# Designing a minibinder against a fungal ubiquitin-like protease domain

The target is a protein from the fungal family Gloeophyllaceae that contains a ubiquitin-like protease family domain; the sequence used may be just one domain of it.

Target sequence: MTNHLYLIWYTPQMAGPRHWALFVVSSQEPEAFGTLYHVASVRGYCCTFATDIRFGVSIKGPRSSRTYEDRALLGTINDDVKMMMTEYADAATQMVNEHNVPRSRAESNCHDWVLHIVRSLDNSHLIEHGALGRAAVCPR

The site is mostly helical, running from the target's Asp79 to Glu98 and from His116 to Ser124, with His125 and Leu126 in an adjoining loop. A 63-residue minibinder faces it with two helices.

Starting binder: ERRRRRRIRALEKFLRRFPKAFQVLRDALESGDPDSNSRDFRVQAKFARHAIKVIRRAIRRLQ

A model of the two together, with the target as the first chain:
């Protein structure tokens, strides 16, 4: 099965950076259903993030986020890589928290989170070469 | 039961690939720009260690 990996970005609500997420889907149709991976701040904690995974969602359509802005195709991943995305997501969350918590600042965020995952996939040849570069130029 | 065993096999397959992927990053660092690759290598190695830990924990929970 062909799985497409997209970077999704959302328009900021206030002056600030865009939120980034990863989306895995078997169709390139804009309204196709897939799995959304991102991080969210943990309420009551100033610099701790938690992995948030939404199964069976569409990024564009009547029930999707109103702040969805656009997407970029990063490449394709096979079913084995798709099955590991939760573990990749959790590892990236640990990286972000490991940076932020001792510093008591949320310096590392959803952009770094995405880049950790995509860099690892790219360097391991688990996605088409250049995926990291394609992600790095997306709007922050 | 069968879904669980498939999951365990997938996780184990990935553990075998992670050491190879890490070696590729090390080789690239040793042949490339020391300043940039050195920092990038440390970040990549740290990510790989976290991923291996997460995967091993997932296997233990499924067994």

All structures and binding effects described here come from prediction, not from laboratory tests. Each round modifies the current lead, initially the starting binder, and is compared with it.

## The middle of the interface

What happens with phenylalanine in place of the binder's His50, in helix 2? The design is predicted to bind worse. Histidine rests against the target's Ala91, Gln94 and Met95 and hydrogen-bonds to Gln94 and Glu98. Phenylalanine cannot form those bonds, but the variant has no reliable modelled placement, so the cause is uncertain.

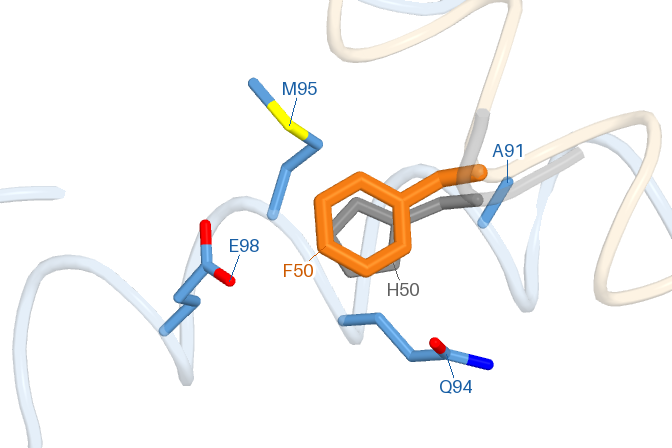
Phenylalanine in place of His50 near the target's Ala91, Gln94, Met95 and Glu98, with the old side chain gray, the new one orange and target residues blue. Here and below, any dashes link polar atoms that lie close in one sampled model; only those that persist from model to model count as bonds in the text.

How does phenylalanine fare in place of Leu11, in helix 1? A weaker binder is expected. Leucine lies against the target's Met84 and Glu87. A rigid ring may be harder to accommodate in this design, though the variant's position is too uncertain to tell.

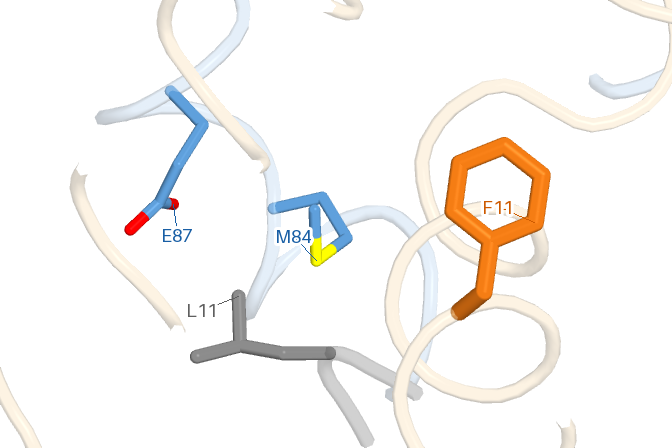
Phenylalanine in place of Leu11, laid onto the earlier design's pose beside the target's Met84 and Glu87.

What about leucine in place of the binder's Phe14? This variant is predicted to bind worse and has no dependable pose. The phenylalanine ring spans the target's Asp80, Val81, Met84 and Tyr88, a largely nonpolar patch that the smaller leucine probably covers less well.

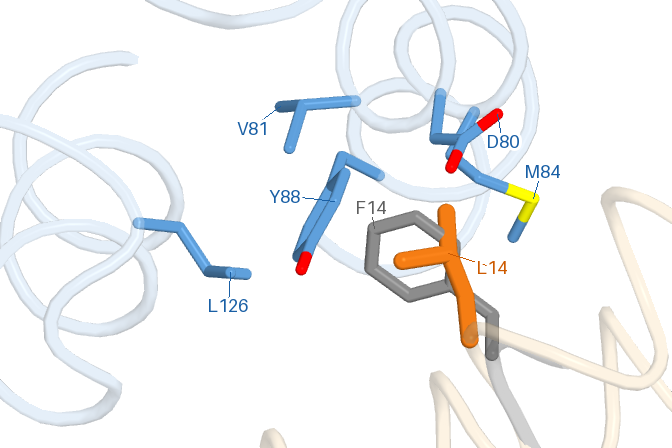
Leucine in place of Phe14, with the target's Asp80, Val81, Met84, Tyr88 and Leu126.

What follows from threonine in place of Arg7, asparagine in place of Lys46 and phenylalanine in place of His50 together? The combination is expected to be a weaker binder. In the current lead, Arg7 forms a salt bridge with the target's Glu87 and a hydrogen bond to the Met83 backbone, while Lys46 leans on Met95. Those side chains and the polar His50 ring all go, and with no trustworthy pose the blame cannot be divided. The starting binder remains the current lead.

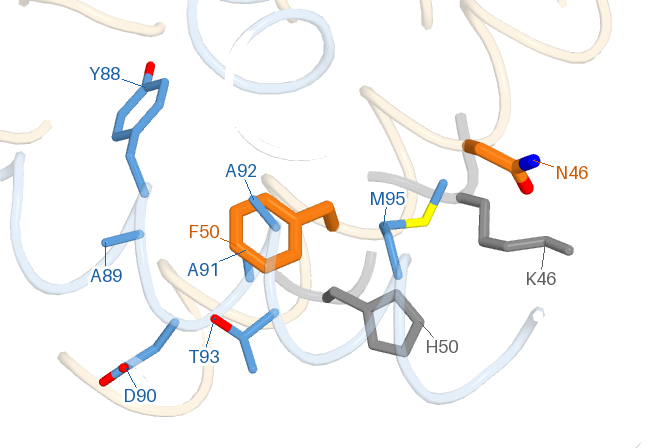
Phenylalanine in place of His50 and asparagine in place of Lys46, laid onto the earlier design's pose near the target's Tyr88, Ala91 and Met95.

## Around the target's Ser120 and Leu126

What does leucine do in place of Ala48, in helix 2? The design is predicted to bind better and becomes the current lead. Alanine has no consistent contact with the target, and leucine only grazes its Ser120. That hardly explains the gain; leucine might instead help the binder's own helices sit together.

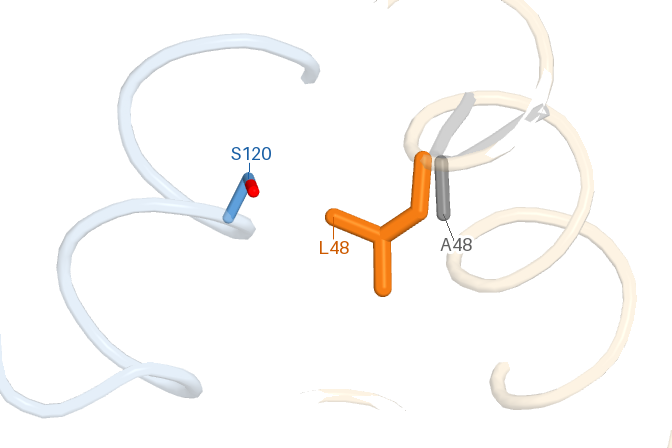
Leucine in place of Ala48, near the target's Ser120.

And proline in place of Arg17, in helix 1? A much weaker binder is expected, with no reliable placement. Arginine only brushes the target's Leu126 here, so the likelier cause is the backbone: proline lacks the amide hydrogen that helical hydrogen bonding needs.

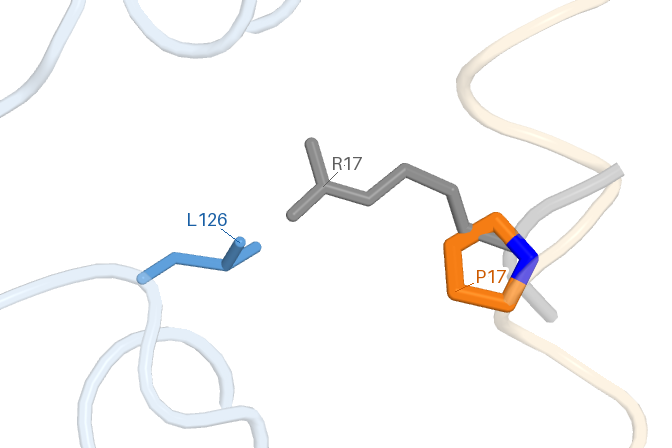
Proline in place of Arg17, near the target's Leu126.

How does the binder respond to tyrosine in place of Phe18, histidine in place of Ala21 and histidine in place of Phe47? It is predicted to bind far worse and cannot be placed with confidence. Beforehand, Phe18 skims the target's Tyr88 and Ala21 makes no lasting contact, whereas Phe47 nestles among Tyr88, Ala91, Ala92, His116, Ile117 and Ser120. A polar ring in that mostly hydrophobic pocket is the natural suspect, although the substitution is not tested alone.

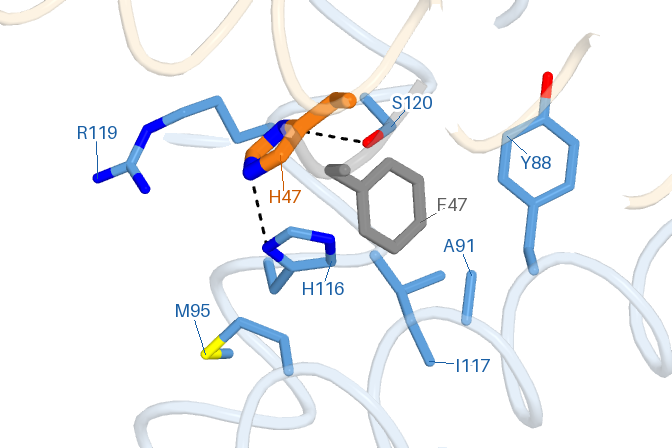
Histidine in place of Phe47, among target residues including Tyr88, Ala91, His116, Ile117 and Ser120.

## Helix 1 and the target's Asp80 to Glu87

What comes of valine in place of the binder's Ala10? This design is expected to be a much stronger binder and takes over as the current lead. Alanine meets only the target's Met83, while valine also reaches Asp80 and Met84. The binder's Arg6 and Arg7 settle against Met83, and Phe14 against Asp80. Two added methyl groups appear to fill a gap beside the methionines and seat the helix more snugly.

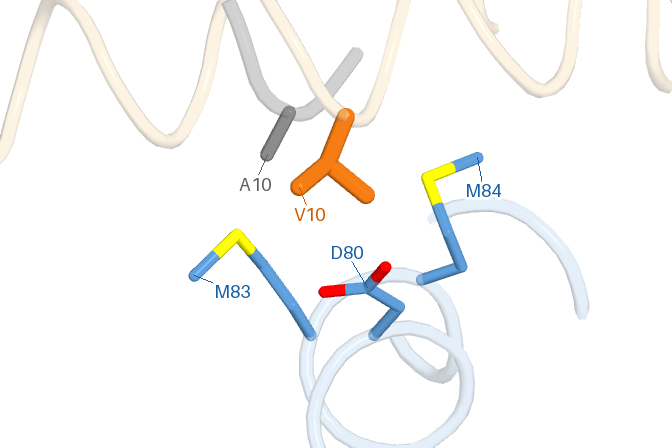
Valine in place of Ala10, with the target's Asp80, Met83 and Met84.

What happens with alanine in place of Val10, glycine in place of Ala51 and phenylalanine in place of Lys53? The variant is predicted to bind far worse, and its pose is unresolved. Giving up valine's contacts plausibly contributes. Ala51 only grazes the target's Ala91 and Lys53 has no regular partner, but glycine can loosen a helix, so the cause may be shared.

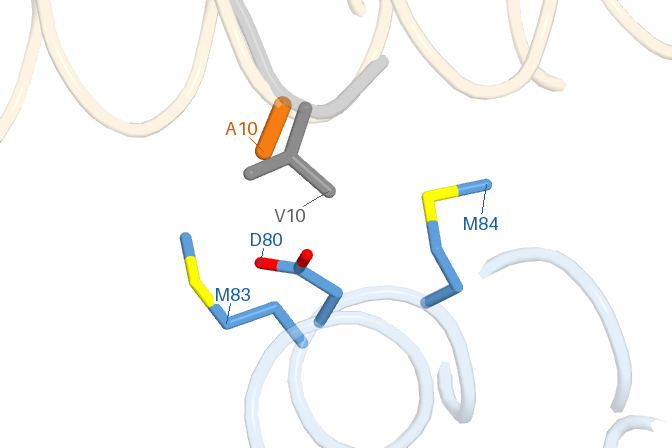
Alanine in place of Val10, with the target's Asp80, Met83 and Met84.

What about phenylalanine in place of Leu11, leucine in place of Arg17 and glycine in place of Leu48? Predicted binding is about the same, and the current lead stays. Phe11 keeps leucine's contacts with the target's Met84 and Glu87, so the ring can fit in this setting. Arg17, which by now hydrogen-bonds to the target's Ser124 backbone and rests on Leu126, gives way to light contacts with those residues and Tyr88. Gly48 no longer reaches Ser120, the binder's Arg6 leaves Met83, and Arg7 loses its polar bonds. The contacts do not explain why these losses cost so little.

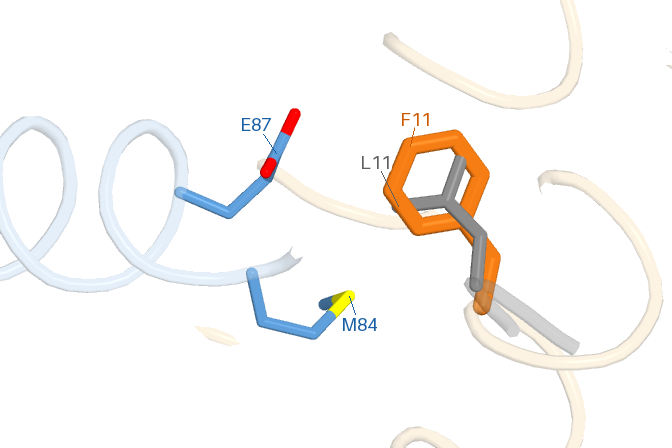
Phenylalanine in place of Leu11, against the target's Met84 and Glu87.

How does glutamine fare in place of the binder's Arg6? The design is expected to bind about as well and is not carried forward. Glutamine retains contact with the target's Met83 but gives up the salt bridge to Asp80, and the binder's Lys46 loses one to Glu98. Such bridges may be worth little where water competes for the charges.

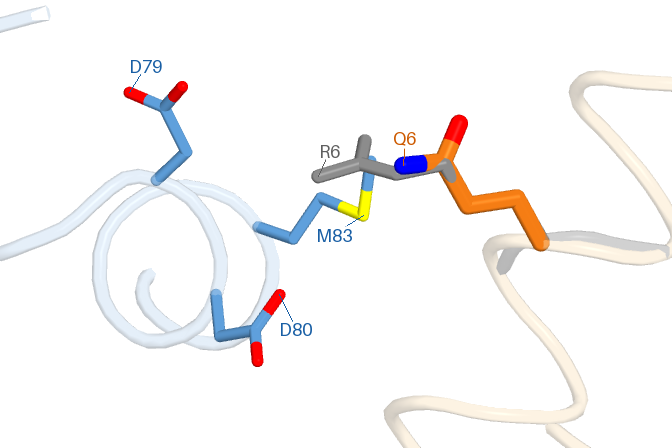
Glutamine in place of Arg6, near the target's Asp79, Asp80 and Met83.

What does isoleucine do in place of the binder's Leu11? A far weaker binder is predicted, with no credible pose. Isoleucine matches leucine in size but branches next to the backbone, unlike leucine or phenylalanine. That shape may fit poorly against the target's Met84 and Glu87, or strain the helix.

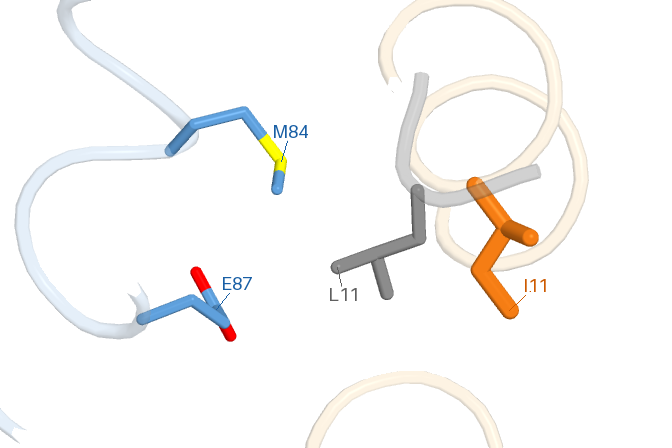
Isoleucine in place of Leu11, laid onto the earlier design's pose beside the target's Met84 and Glu87.

And lysine in place of the binder's Arg6? Predicted binding hardly moves, so arginine stays. Despite its charge, lysine also drops the bridge to the target's Asp80 while still touching Met83, again suggesting that this bridge is dispensable.

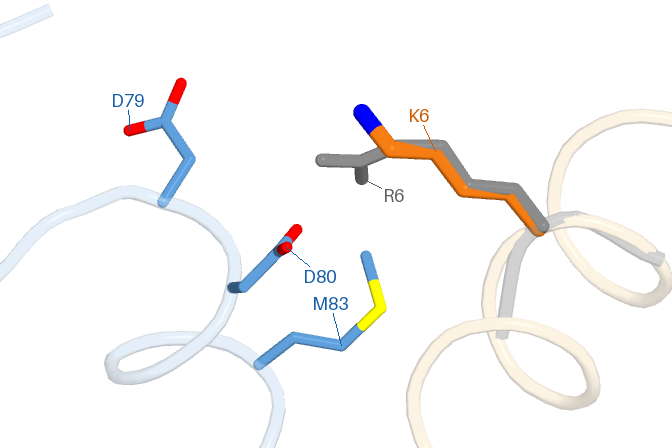
Lysine in place of Arg6, near the target's Asp79, Asp80 and Met83.

## Along the target's Glu87 to Glu98

How does phenylalanine in place of His50 behave in the current lead, which carries Val10 and Leu48? It is expected to bind about equally well and is not kept. The hydrogen bonds vanish, but the ring lies against the target's Ala91, Gln94, Met95 and Glu98, while the binder's Val43 gains Met95 and Val54 gains Ala91. The same substitution is predicted to weaken the starting binder, so a better-anchored design may more easily trade polar bonds for packing.

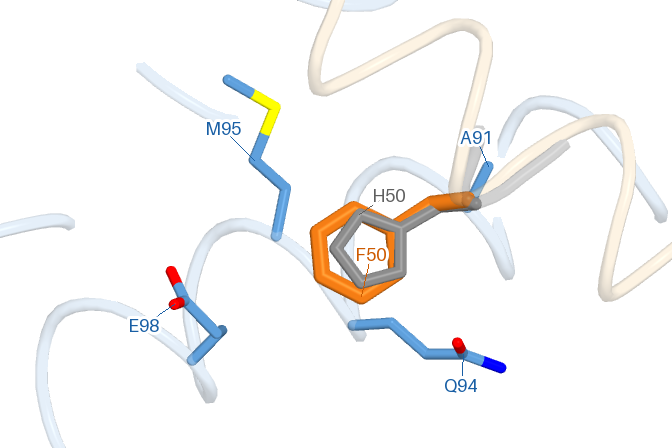
Phenylalanine in place of His50, with the target's Ala91, Gln94, Met95 and Glu98.

What follows from glutamine in place of the binder's Arg7? Predicted binding is essentially unchanged, and the current lead stands. Glutamine still touches the target's Met83 but loses the hydrogen bond to its backbone and the salt bridge to Glu87. The binder's Ala58 now meets Glu87, perhaps compensating.

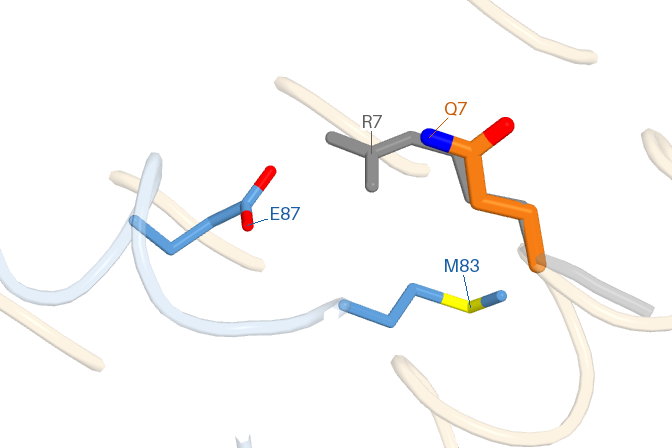
Glutamine in place of Arg7, near the target's Met83 and Glu87.

## Around the target's Arg119 and Asn123

What happens with phenylalanine in place of Gln44, in helix 2? The variant is expected to be neither stronger nor weaker and is set aside. Glutamine leans on the target's Arg119 and hydrogen-bonds to Asn123; the ring touches both, plus Ser120, without that bond. The binder's Asp40 and Val43 gain contact with Arg119, and Phe47 with Ile117, while Lys46 loses its bridge to Glu98. Added packing seems merely to offset the lost polar bonds.

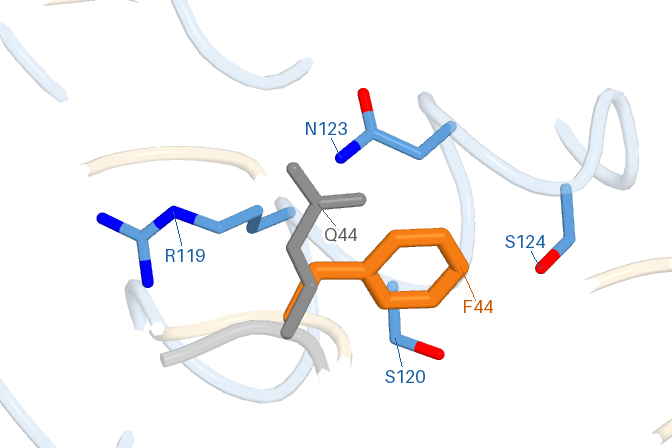
Phenylalanine in place of Gln44, with the target's Arg119, Ser120, Asn123 and Ser124.

What comes of glutamate in place of Ala21, arginine in place of Gln44 and leucine in place of Ala51? The design is predicted to bind better and becomes the current lead. Glu21 hydrogen-bonds to the target's Ser124, which alanine does not reach. Arg44 lies along Arg119 and Asn123 without glutamine's hydrogen bond, and Leu51 extends a faint contact with Ala91 into firm ones with Glu87, Tyr88 and Ala91. Elsewhere, the binder's Lys13 meets Asp80, Phe18 meets Leu126 and Arg49 bridges to Glu98, while Phe14 leaves Val81 and Tyr88. The filled space and new polar bonds could both help, but no substitution can be credited alone.

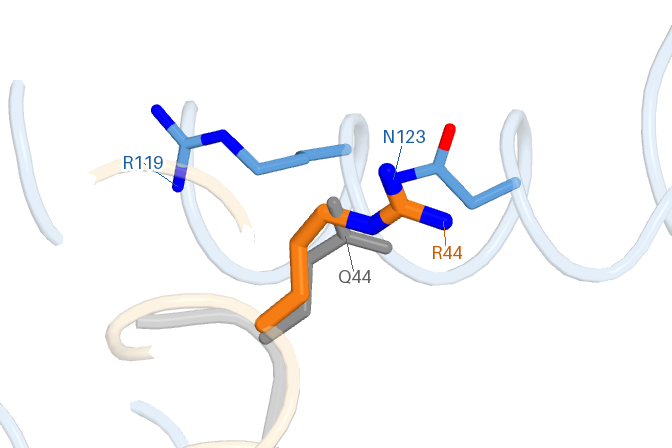
Arginine in place of Gln44, beside the target's Arg119 and Asn123.

## What this target wants from a binder

That last design is the best overall. It carries Val10, Glu21, Arg44, Leu48 and Leu51, has a confidently modelled interface, and is predicted to bind far better than the start.

Final binder: ERRRRRRIRVLEKFLRRFPKEFQVLRDALESGDPDSNSRDFRVRAKFLRHLIKVIRRAIRRLQ

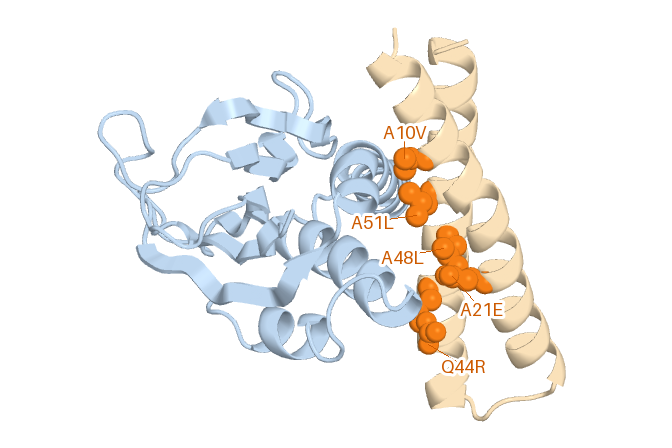
The final complex, with the target pale blue, the binder pale orange and side chains that differ from the start as orange spheres.

The predictions favor a well-fitted hydrophobic center. On binder helix 1, that means valine at 10, leucine at 11 and phenylalanine at 14, gathered around the target's Met84. On helix 2, Phe47 occupies the pocket by the target's Tyr88 and Ile117, with Leu51 nearby, though both are tested only alongside other substitutions. Leu48 is favored for reasons its contacts leave open.

The edges look more forgiving. Binder positions 6 and 7 accept glutamine, 44 accepts a ring, and 50 accepts phenylalanine once Val10 and Leu48 are present. Glu21 offers the target's Ser124 a polar partner, with unproven individual benefit.

The predictions argue against isoleucine at binder position 11, proline at 17, shrinking the side chains at 10 or 14 and, more tentatively, a polar ring at 47.